MKISVRIASDFSEGPSGSGIGEYAFENGKRLISWIQPAGEDESIGAKYSLVYDTQTGILEVERFCDHISQMTFCSGVKTRGELRTPEGHFEIEIFTHVLSIPEDGLGQAVLRYDLLAQGQEPIPNTLILSIAKINEE is a good place for hydrogen bonds, charges and greasy contacts to meet, but first the chains themselves.That first chain is the target, a DUF1934 domain-containing protein from a Clostridiaceae bacterium, and the sequence may be one domain of it. The binder is a nanobody of 118 residues, and this is the starting design: QVQLQESGGGLVQAGGSLRLSCAASGTIYGLYAMGWYRQAPGKEREFVATIFGEGQTNYADSVKGRFTISRDNAKNTVYLQMNSLKPEDTAVYYCAVLRLLRDSKKYWGQGTQVTVSS

Co-folded model of the target and the binder:
């Protein structure tokens, strides 16, 4: 199913943008991928891959651009994320307070979480994905 | 809004050691790493080392085993211990803050000269 996706964060250094992509529901998993065009300050666009397992409640988000990030979210638990950059590999922890995925996978998904790294203050973030079917007329 | 002040550069003979310091002040929003880069005359600025959190480190191949990056969170200061120095280590060394979440923008210090004589 062809979709439009808008991603917004209440943290200015967090994810943002919009793109066109695909939605599928297979074996209890919601598979959402989209491509965001390069913004003014970017030389390349980004690819996003989101996999939500409705049985386990685990969300995996990958972002591919000039660096690669992988973030795991599971409500009420601390999970891991990693960032692969030209300057090396970095690991973070994530504590998810709210993970709300629309029942049919369309509409607004809400993710409220803390990004954690030892030696730094926690970074709270609210991330909203707006997912809409593209109507063909 | 972040300000970086390097210190500890100087002149040293080959085989010698130096310890660079970088004090960070001001506001840093989000997740960040701190690191060192260097620039020799007529060359592009190159990566040397990064540190994230209390112990996640990365090194350029040319300095592995000779240089050690470390951090004092209480002083918000990062250090570069440079051992077994070679003439090709001669450069201006820059402290940097690397933002990790959205873009690759870096915030730079003023630089400190390291000169390794034979």
């Amino acid at each position: 199913m062809k979709i439009s996706v808008r991603i917004a964060s209440d943290f200015s250094e967090g994810p943002s943008g919009s793109g066109i992509g695909e939605y599928a529901f297979e074996n209890g998993k919601r598979l959402i991928s989209w491509i965001q065009p390069a913004g003014e300050d970017e030389s390349i666009g980004a690819k996003y891959s989101l996999v939500y397992d409705t049985q386990t409640g685990i969300l995996e988000v990958e972002r591919f651009c000039d660096h690669i990030s992988q973030m795991t979210f599971c409500s009420g638990v601390k999970t891991r994320g990693e960032l692969r950059t030209p300057e090396g590999h970095f690991e973070i922890e994530i504590f998810t307070h709210v993970l709300s995925i629309p029942e049919d996978g369309l509409g607004q998904a809400v993710l409220r979480y803390d990004l954690l790294a030892q030696g730094q203050e926690p970074i709270p973030n609210t991330l909203i994905l707006s997912i809409a079917k593209i109507n063909e007329e | 809004q972040v300000q970086l002040q390097e210190s500890g550069g100087g002149l040293v003979q080959a085989g010698g050691s130096l310890r660079l310091s970088c004090a960070a002040s001001g506001t840093i929003y989000g997740l960040y790493a701190m690191g060192w880069y260097r620039q020799a005359p007529g060359k592009e600025r190159e990566f040397v080392a990064t540190i994230f959190g209390e112990g996640q480190t990365n090194y350029a191949d040319s300095v592995k085993g000779r240089f050690t990056i470390s951090r004092d969170n209480a002083k918000n200061t990062v250090y570069l211990q440079m051992n077994s120095l070679k003439p090709e280590d001669t450069a201006v060394y820059y402290c940097a803050v690397l933002r990790l979440l959205r873009d690759s923008k870096k915030y730079w210090g003023q630089g400190t000269q390291v000169t390794v004589s034979s």

Residues are numbered sequentially along each chain as shown. No lab measurement stands behind anything here: the structures are computed, and each effect is called from how a structure prediction model scores the interface.

The site on the target mixes strands and loops. L83, F90, I92, L115 and I123 offer greasy surface, with A117 beside them. Around them lie acidic residues, including E13, D66, E87 and E91, and a loop running through Q118 and Q120.

In the starting model, the binder's L31 (CDR1), F52 (CDR2), and L100 and L101 (CDR3) cover the greasy surface. T50, Q56 and N58 in CDR2 hydrogen-bond to the target's backbone at E87, E91 and H89. Y37, in the framework, hydrogen-bonds to E87, while K106 forms a salt bridge with the same residue. R99 pairs with E13, and R102 reaches S12 and S16. This starting design is the first baseline.

## G30V

This design replaces G30, in the binder's CDR1, with valine. It is predicted to be harmless, about level with the baseline. G30 sits near the target's F11, Q120 and I123 without much contact, and V30 settles against I123. Elsewhere, Y32 loses its backbone hydrogen bond to Q120 and N58 loses its bond to the backbone of H89. The small greasy gain may be offset by those losses. The baseline keeps G30.

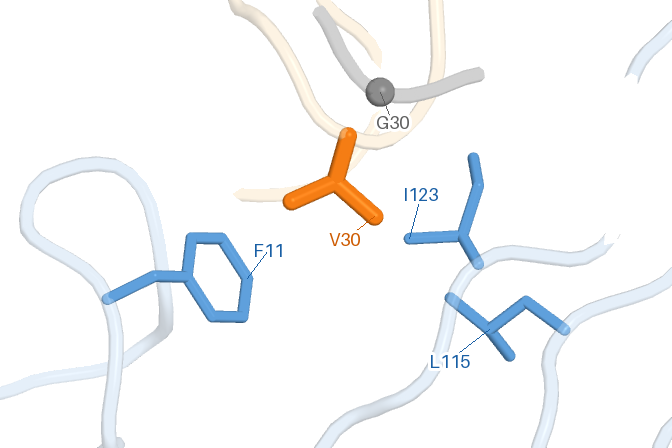
G30V on the binder, with the old side chain in gray, the new one in orange and the target's F11, L115 and I123 in blue. Here and below, any dashes link polar atoms that lie close in one sampled model; only those that persist from model to model count as bonds in the text.

## L31G

Here L31, also in CDR1, becomes glycine. The design is predicted to bind worse than the baseline. L31 lies against the target's I92, L115 and I123, whereas G31 has only a slight contact with I123. L101 picks up I92, but that does not make up the difference. Glycine has no side chain, so the likely reason is lost greasy contact. L31 stays.

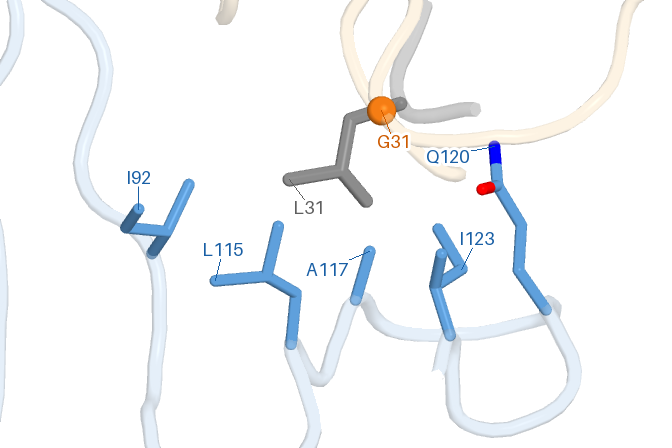
L31G on the binder, near the target's I92, L115, A117, Q120 and I123.

## G30D

The next replacement returns to G30 and puts aspartate there. It comes out level with the baseline in the prediction. D30 has only slight contact with the target's Q120 and I123, so the new charge finds no partner. L31 gains contact with A117, while R99 loses some of its contact with E13. As with valine, this position seems to have little hold on the interface, probably because it sits at the edge of contact. G30 remains in the baseline.

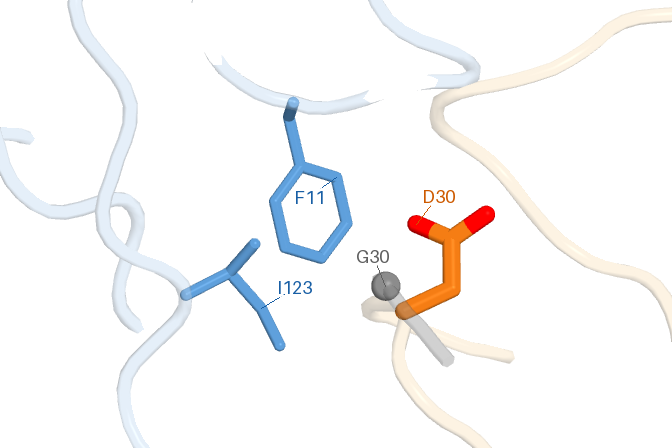
G30D on the binder, with the target's F11 and I123.

## Q56R

Q56, in CDR2, is replaced by arginine. This is expected to be a weaker binder than the baseline. Q56 rests against the target's E91 and hydrogen-bonds to its backbone. R56 trades that bond for a salt bridge with the E91 side chain, and N58 loses its own bond to the backbone of H89. Opposite charges attract, yet here the pairing does not appear to repay the lost backbone bonds. Q56 stays.

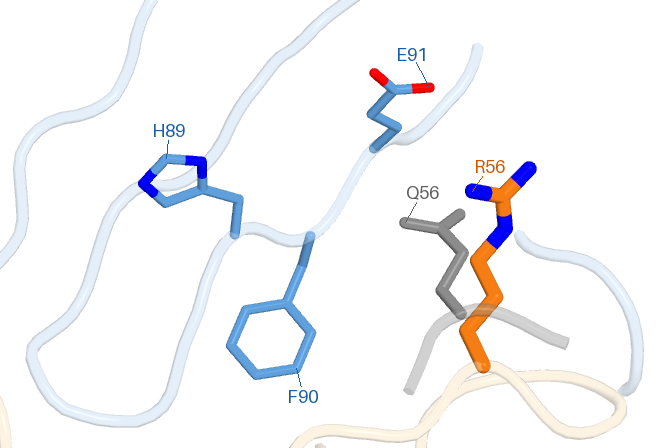
Q56R on the binder, beside the target's H89, F90 and E91.

## L98E

In CDR3, L98 gives way to glutamate. The replacement is predicted to be harmless, neither ahead of the baseline nor behind it. L98 lies against the target's E87, so E98 brings a second negative charge close to the first. That should be unfavorable, but other contacts shift too: R99 forms a salt bridge with D41, and Q56 touches F90. These gains may hide the cost of the repulsion. The baseline keeps L98.

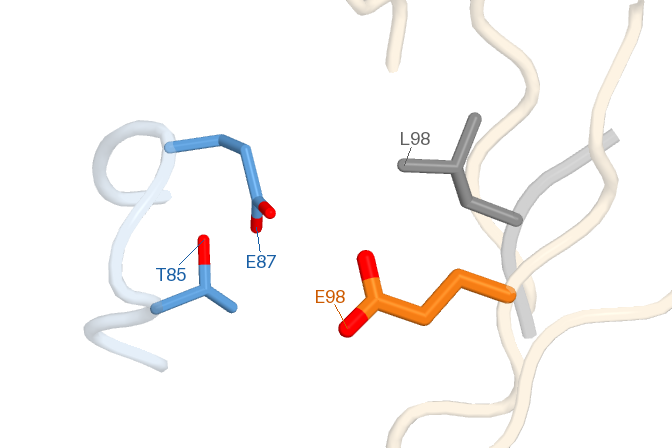
L98E on the binder, near the target's T85 and E87.

## R99F

R99, the next residue along CDR3, becomes phenylalanine. The prediction shows no clear change from the baseline. R99 makes a salt bridge with the target's E13, and F99 has no steady contact with the target at all. Meanwhile, E54 adds a hydrogen bond to Q118 and L101 reaches L83. The salt bridge is therefore probably not essential, perhaps because it is a charge pair apart from the greasy surface. R99 stays.

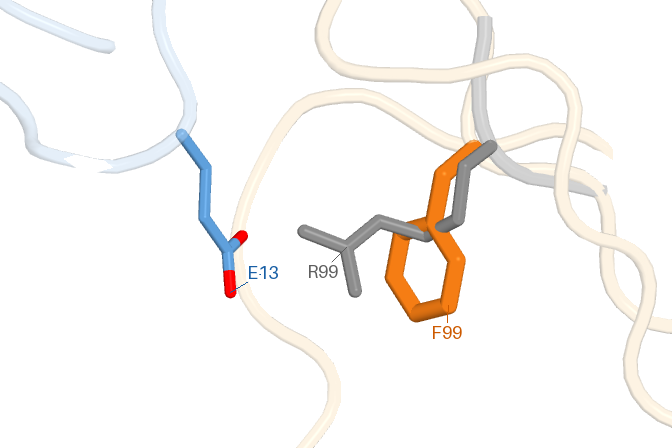
R99F on the binder, with the target's E13.

## L100K

This design swaps L100, in CDR3, for lysine. It is predicted to be very harmful, falling far behind the baseline. L100 lies against the target's L83 and F90, and K100 still touches both, but the whole modelled pose shifts. A positive charge among greasy side chains is a poor match, which probably explains the large loss. L100 stays in the baseline.

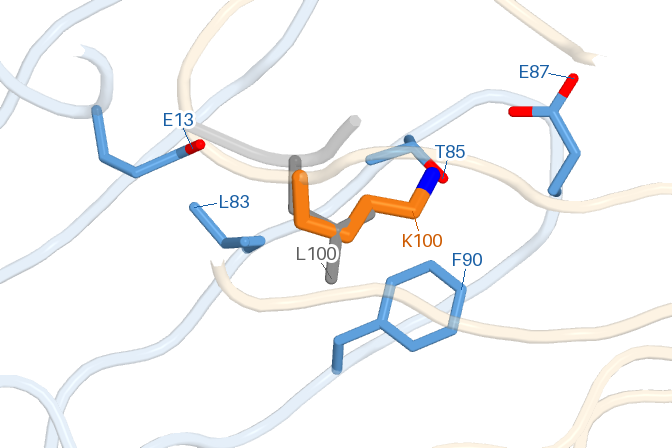
L100K on the binder, surrounded by the target's E13, L83, T85, E87 and F90.

## L101K

The same kind of replacement comes one position later, with L101 becoming lysine. This time it is predicted to be harmless, on a par with the baseline. L101 covers the target's F11 and L115. K101 leaves them and lies along E13 instead, while R102 gains a hydrogen bond to the backbone of I44 and contact with R63. An acidic neighbor suits lysine's charge, which may make up for the greasy contact given up. L101 is retained.

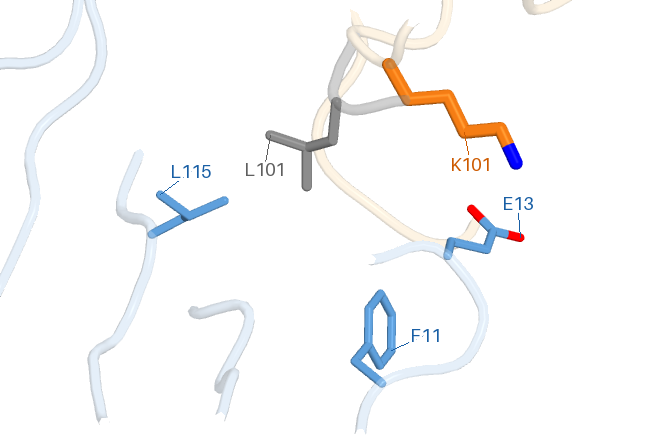
L101K on the binder, with the target's F11, E13 and L115.

## F52R with S104Q

Two replacements arrive together: F52 in CDR2 becomes arginine, and S104 in CDR3 becomes glutamine. The pair is predicted to bind worse than the baseline. F52 covers the target's F90, I92 and A117, but R52 gives up that contact for a hydrogen bond to the backbone of E91. Q104 does better than the serine on contacts, bonding to H67 and lying against it. The lost aromatic surface at position 52 is the likelier cause, though the two changes are not tested apart. Neither is carried forward.

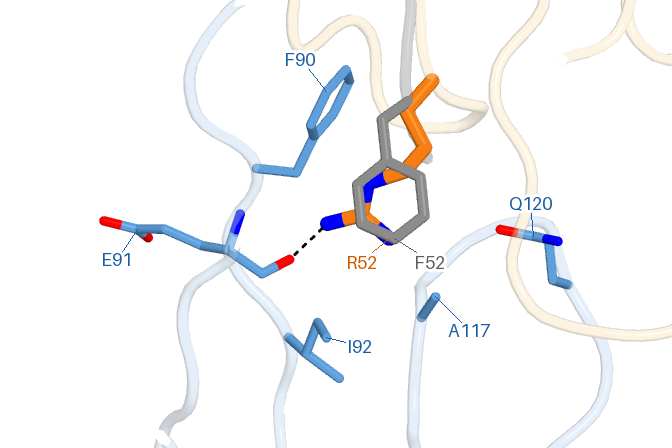
F52R on the binder, near the target's F90, E91, I92, A117 and Q120.

## R102D

R102, in CDR3, is replaced by aspartate. The design comes out about even with the baseline in the prediction. R102 hydrogen-bonds to S16 and to the backbone of S12, and it lies against E13. D102 keeps none of this, as might be expected of an acidic side chain near the target's E13. The contacts do not explain why so visible a loss costs so little. R102 stays.

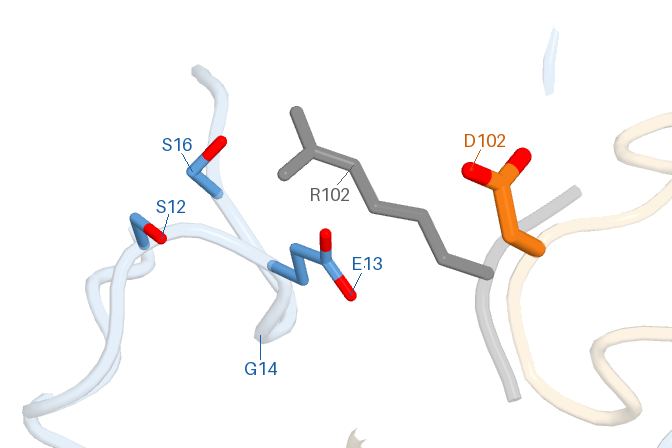
R102D on the binder, with the target's S12, E13, G14 and S16.

## L100M

Back at L100, methionine takes the place of leucine. This is predicted to be harmless, with no real difference from the baseline. M100 touches the target's L83 and F90 just as L100 does. Methionine is also greasy and of similar size, so the match is unsurprising. Around it, R99 forms a salt bridge with D41, while N58 loses its bond to the backbone of H89. The baseline still carries L100.

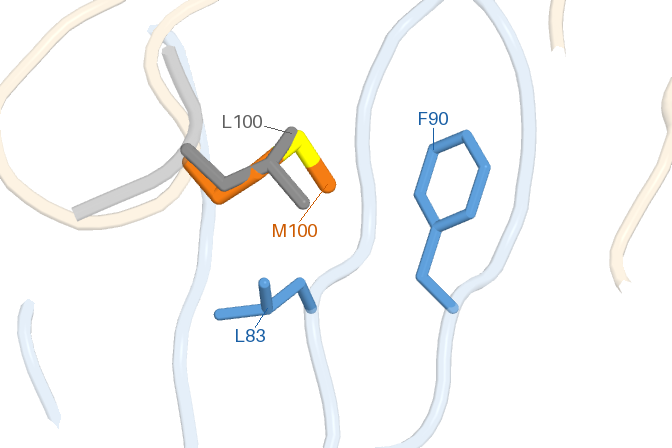
L100M on the binder, against the target's L83 and F90.

## T50S

T50, in CDR2, becomes serine. The replacement is predicted to be helpful, and the design moves ahead of the baseline. S50 keeps the hydrogen bond to the backbone of the target's E87 but drops the side-chain contact with E87 and F90. Elsewhere, R99 bonds to D41, and N73 in the framework bonds to the backbone of G119, while N58 loses its bond to H89. Serine is smaller and still polar, which may ease the fit, but the contacts only partly account for the gain. S50 joins the baseline.

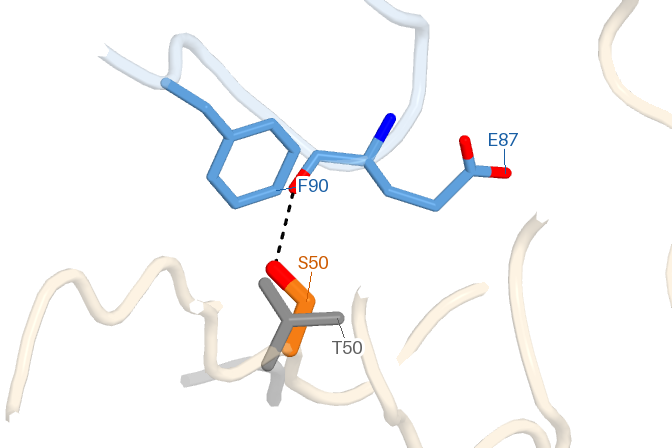
T50S on the binder, with the target's E87 and F90.

## Y29R with S50R

This design changes Y29, in CDR1, to arginine, and the newly adopted S50 to arginine as well. Together they are predicted to be harmful relative to the baseline. R29 sits near the target's E13 with only slight contact, much as Y29 does. R50 still bonds to the backbone of E87 and now touches F90, but Y37 and F47 lose their contact with E87, and E54 loses its backbone bond to Q118. Arginine is much larger than serine and may crowd its neighbors, though the pair leaves the blame unsettled. Y29 and S50 both stay.

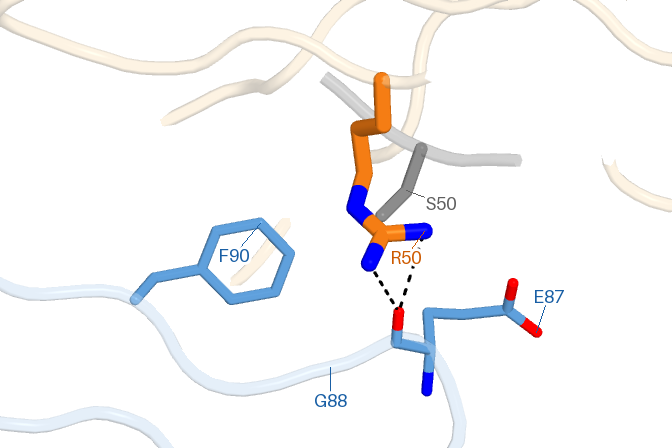
S50R on the binder, near the target's E87, G88 and F90.

## L100Y with D103T

Two CDR3 residues change at once: L100 to tyrosine and D103 to threonine. The design is expected to be a stronger binder than the baseline. L100 touches the target's L83 and F90. Y100 keeps both, adds H67 and T85, and hydrogen-bonds to T85 and E87. D103 gives up its hydrogen bonds to S43, and T103 has only slight contacts around C65 to H67. Tyrosine offers both an aromatic ring and a polar hydroxyl, which probably suits this mixed spot, but the share owed to each change is unknown. Y100 and T103 both enter the baseline.

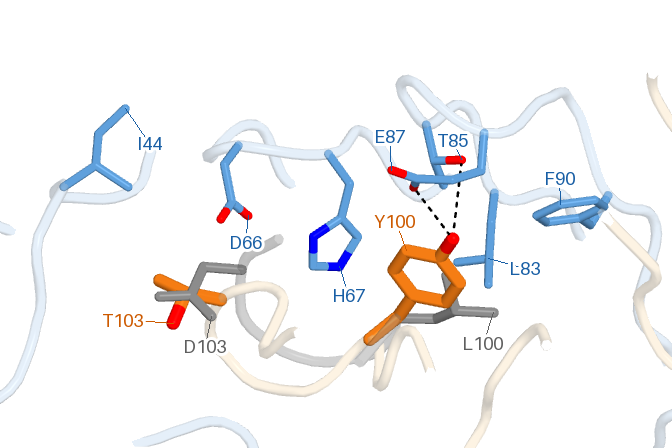
L100Y and D103T on the binder, with the target's I44, D66, H67, L83, T85, E87 and F90.

## L98I

L98, in CDR3, is replaced by isoleucine. It comes out ahead of the baseline in the prediction. I98 lies against the target's E87 just as L98 does, and Y37 regains its contact with that residue. The two side chains are equally greasy and differ only in shape, so a slightly better fit is possible, but the contacts say little more. I98 is carried forward.

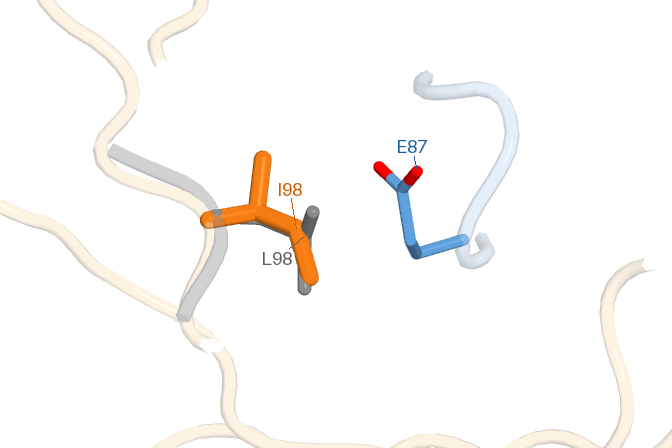
L98I on the binder, beside the target's E87.

## The final design

The last baseline is the overall best, carrying T50S, L98I, L100Y and D103T. It is predicted to bind far better than the starting design, and the model is confident in its interface: QVQLQESGGGLVQAGGSLRLSCAASGTIYGLYAMGWYRQAPGKEREFVASIFGEGQTNYADSVKGRFTISRDNAKNTVYLQMNSLKPEDTAVYYCAVIRYLRTSKKYWGQGTQVTVSS

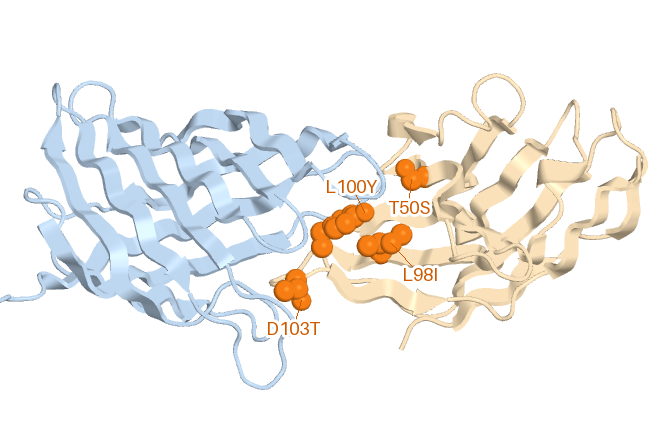
The whole final complex, with the target in pale blue, the binder in pale orange and the side chains that differ from the start as orange spheres.

## What this target wants from a binder

The predictions favor greasy side chains over the target's central patch. Position 31 wants one that reaches I92, L115 and I123, since glycine there is predicted to cost binding. Position 52 probably wants an aromatic one over F90, I92 and A117, although its arginine was tried only alongside another change.

Position 100 matters most in these predictions. Leucine and methionine serve equally well, lysine is strongly disfavored, and tyrosine looks best, with the caution that it arrived together with D103T. A side chain that is aromatic and can also hydrogen-bond near T85 and E87 seems to fit.

Around E87 and E91, modest polar side chains that bond to the target's backbone are favored: serine at 50 and glutamine at 56. Arginine at 56 is predicted to be worse despite its salt bridge, and arginine at 50 came in a losing pair. At 98, isoleucine is preferred to leucine, while glutamate matched leucine in the original background.

Positions 30, 99, 101 and 102 each tolerate the replacements tried, so their individual contacts seem less decisive. What to avoid, then, is positive charge buried against L83 and F90, the loss of greasy cover at 31, and the assumption that an acidic neighbor always rewards an arginine.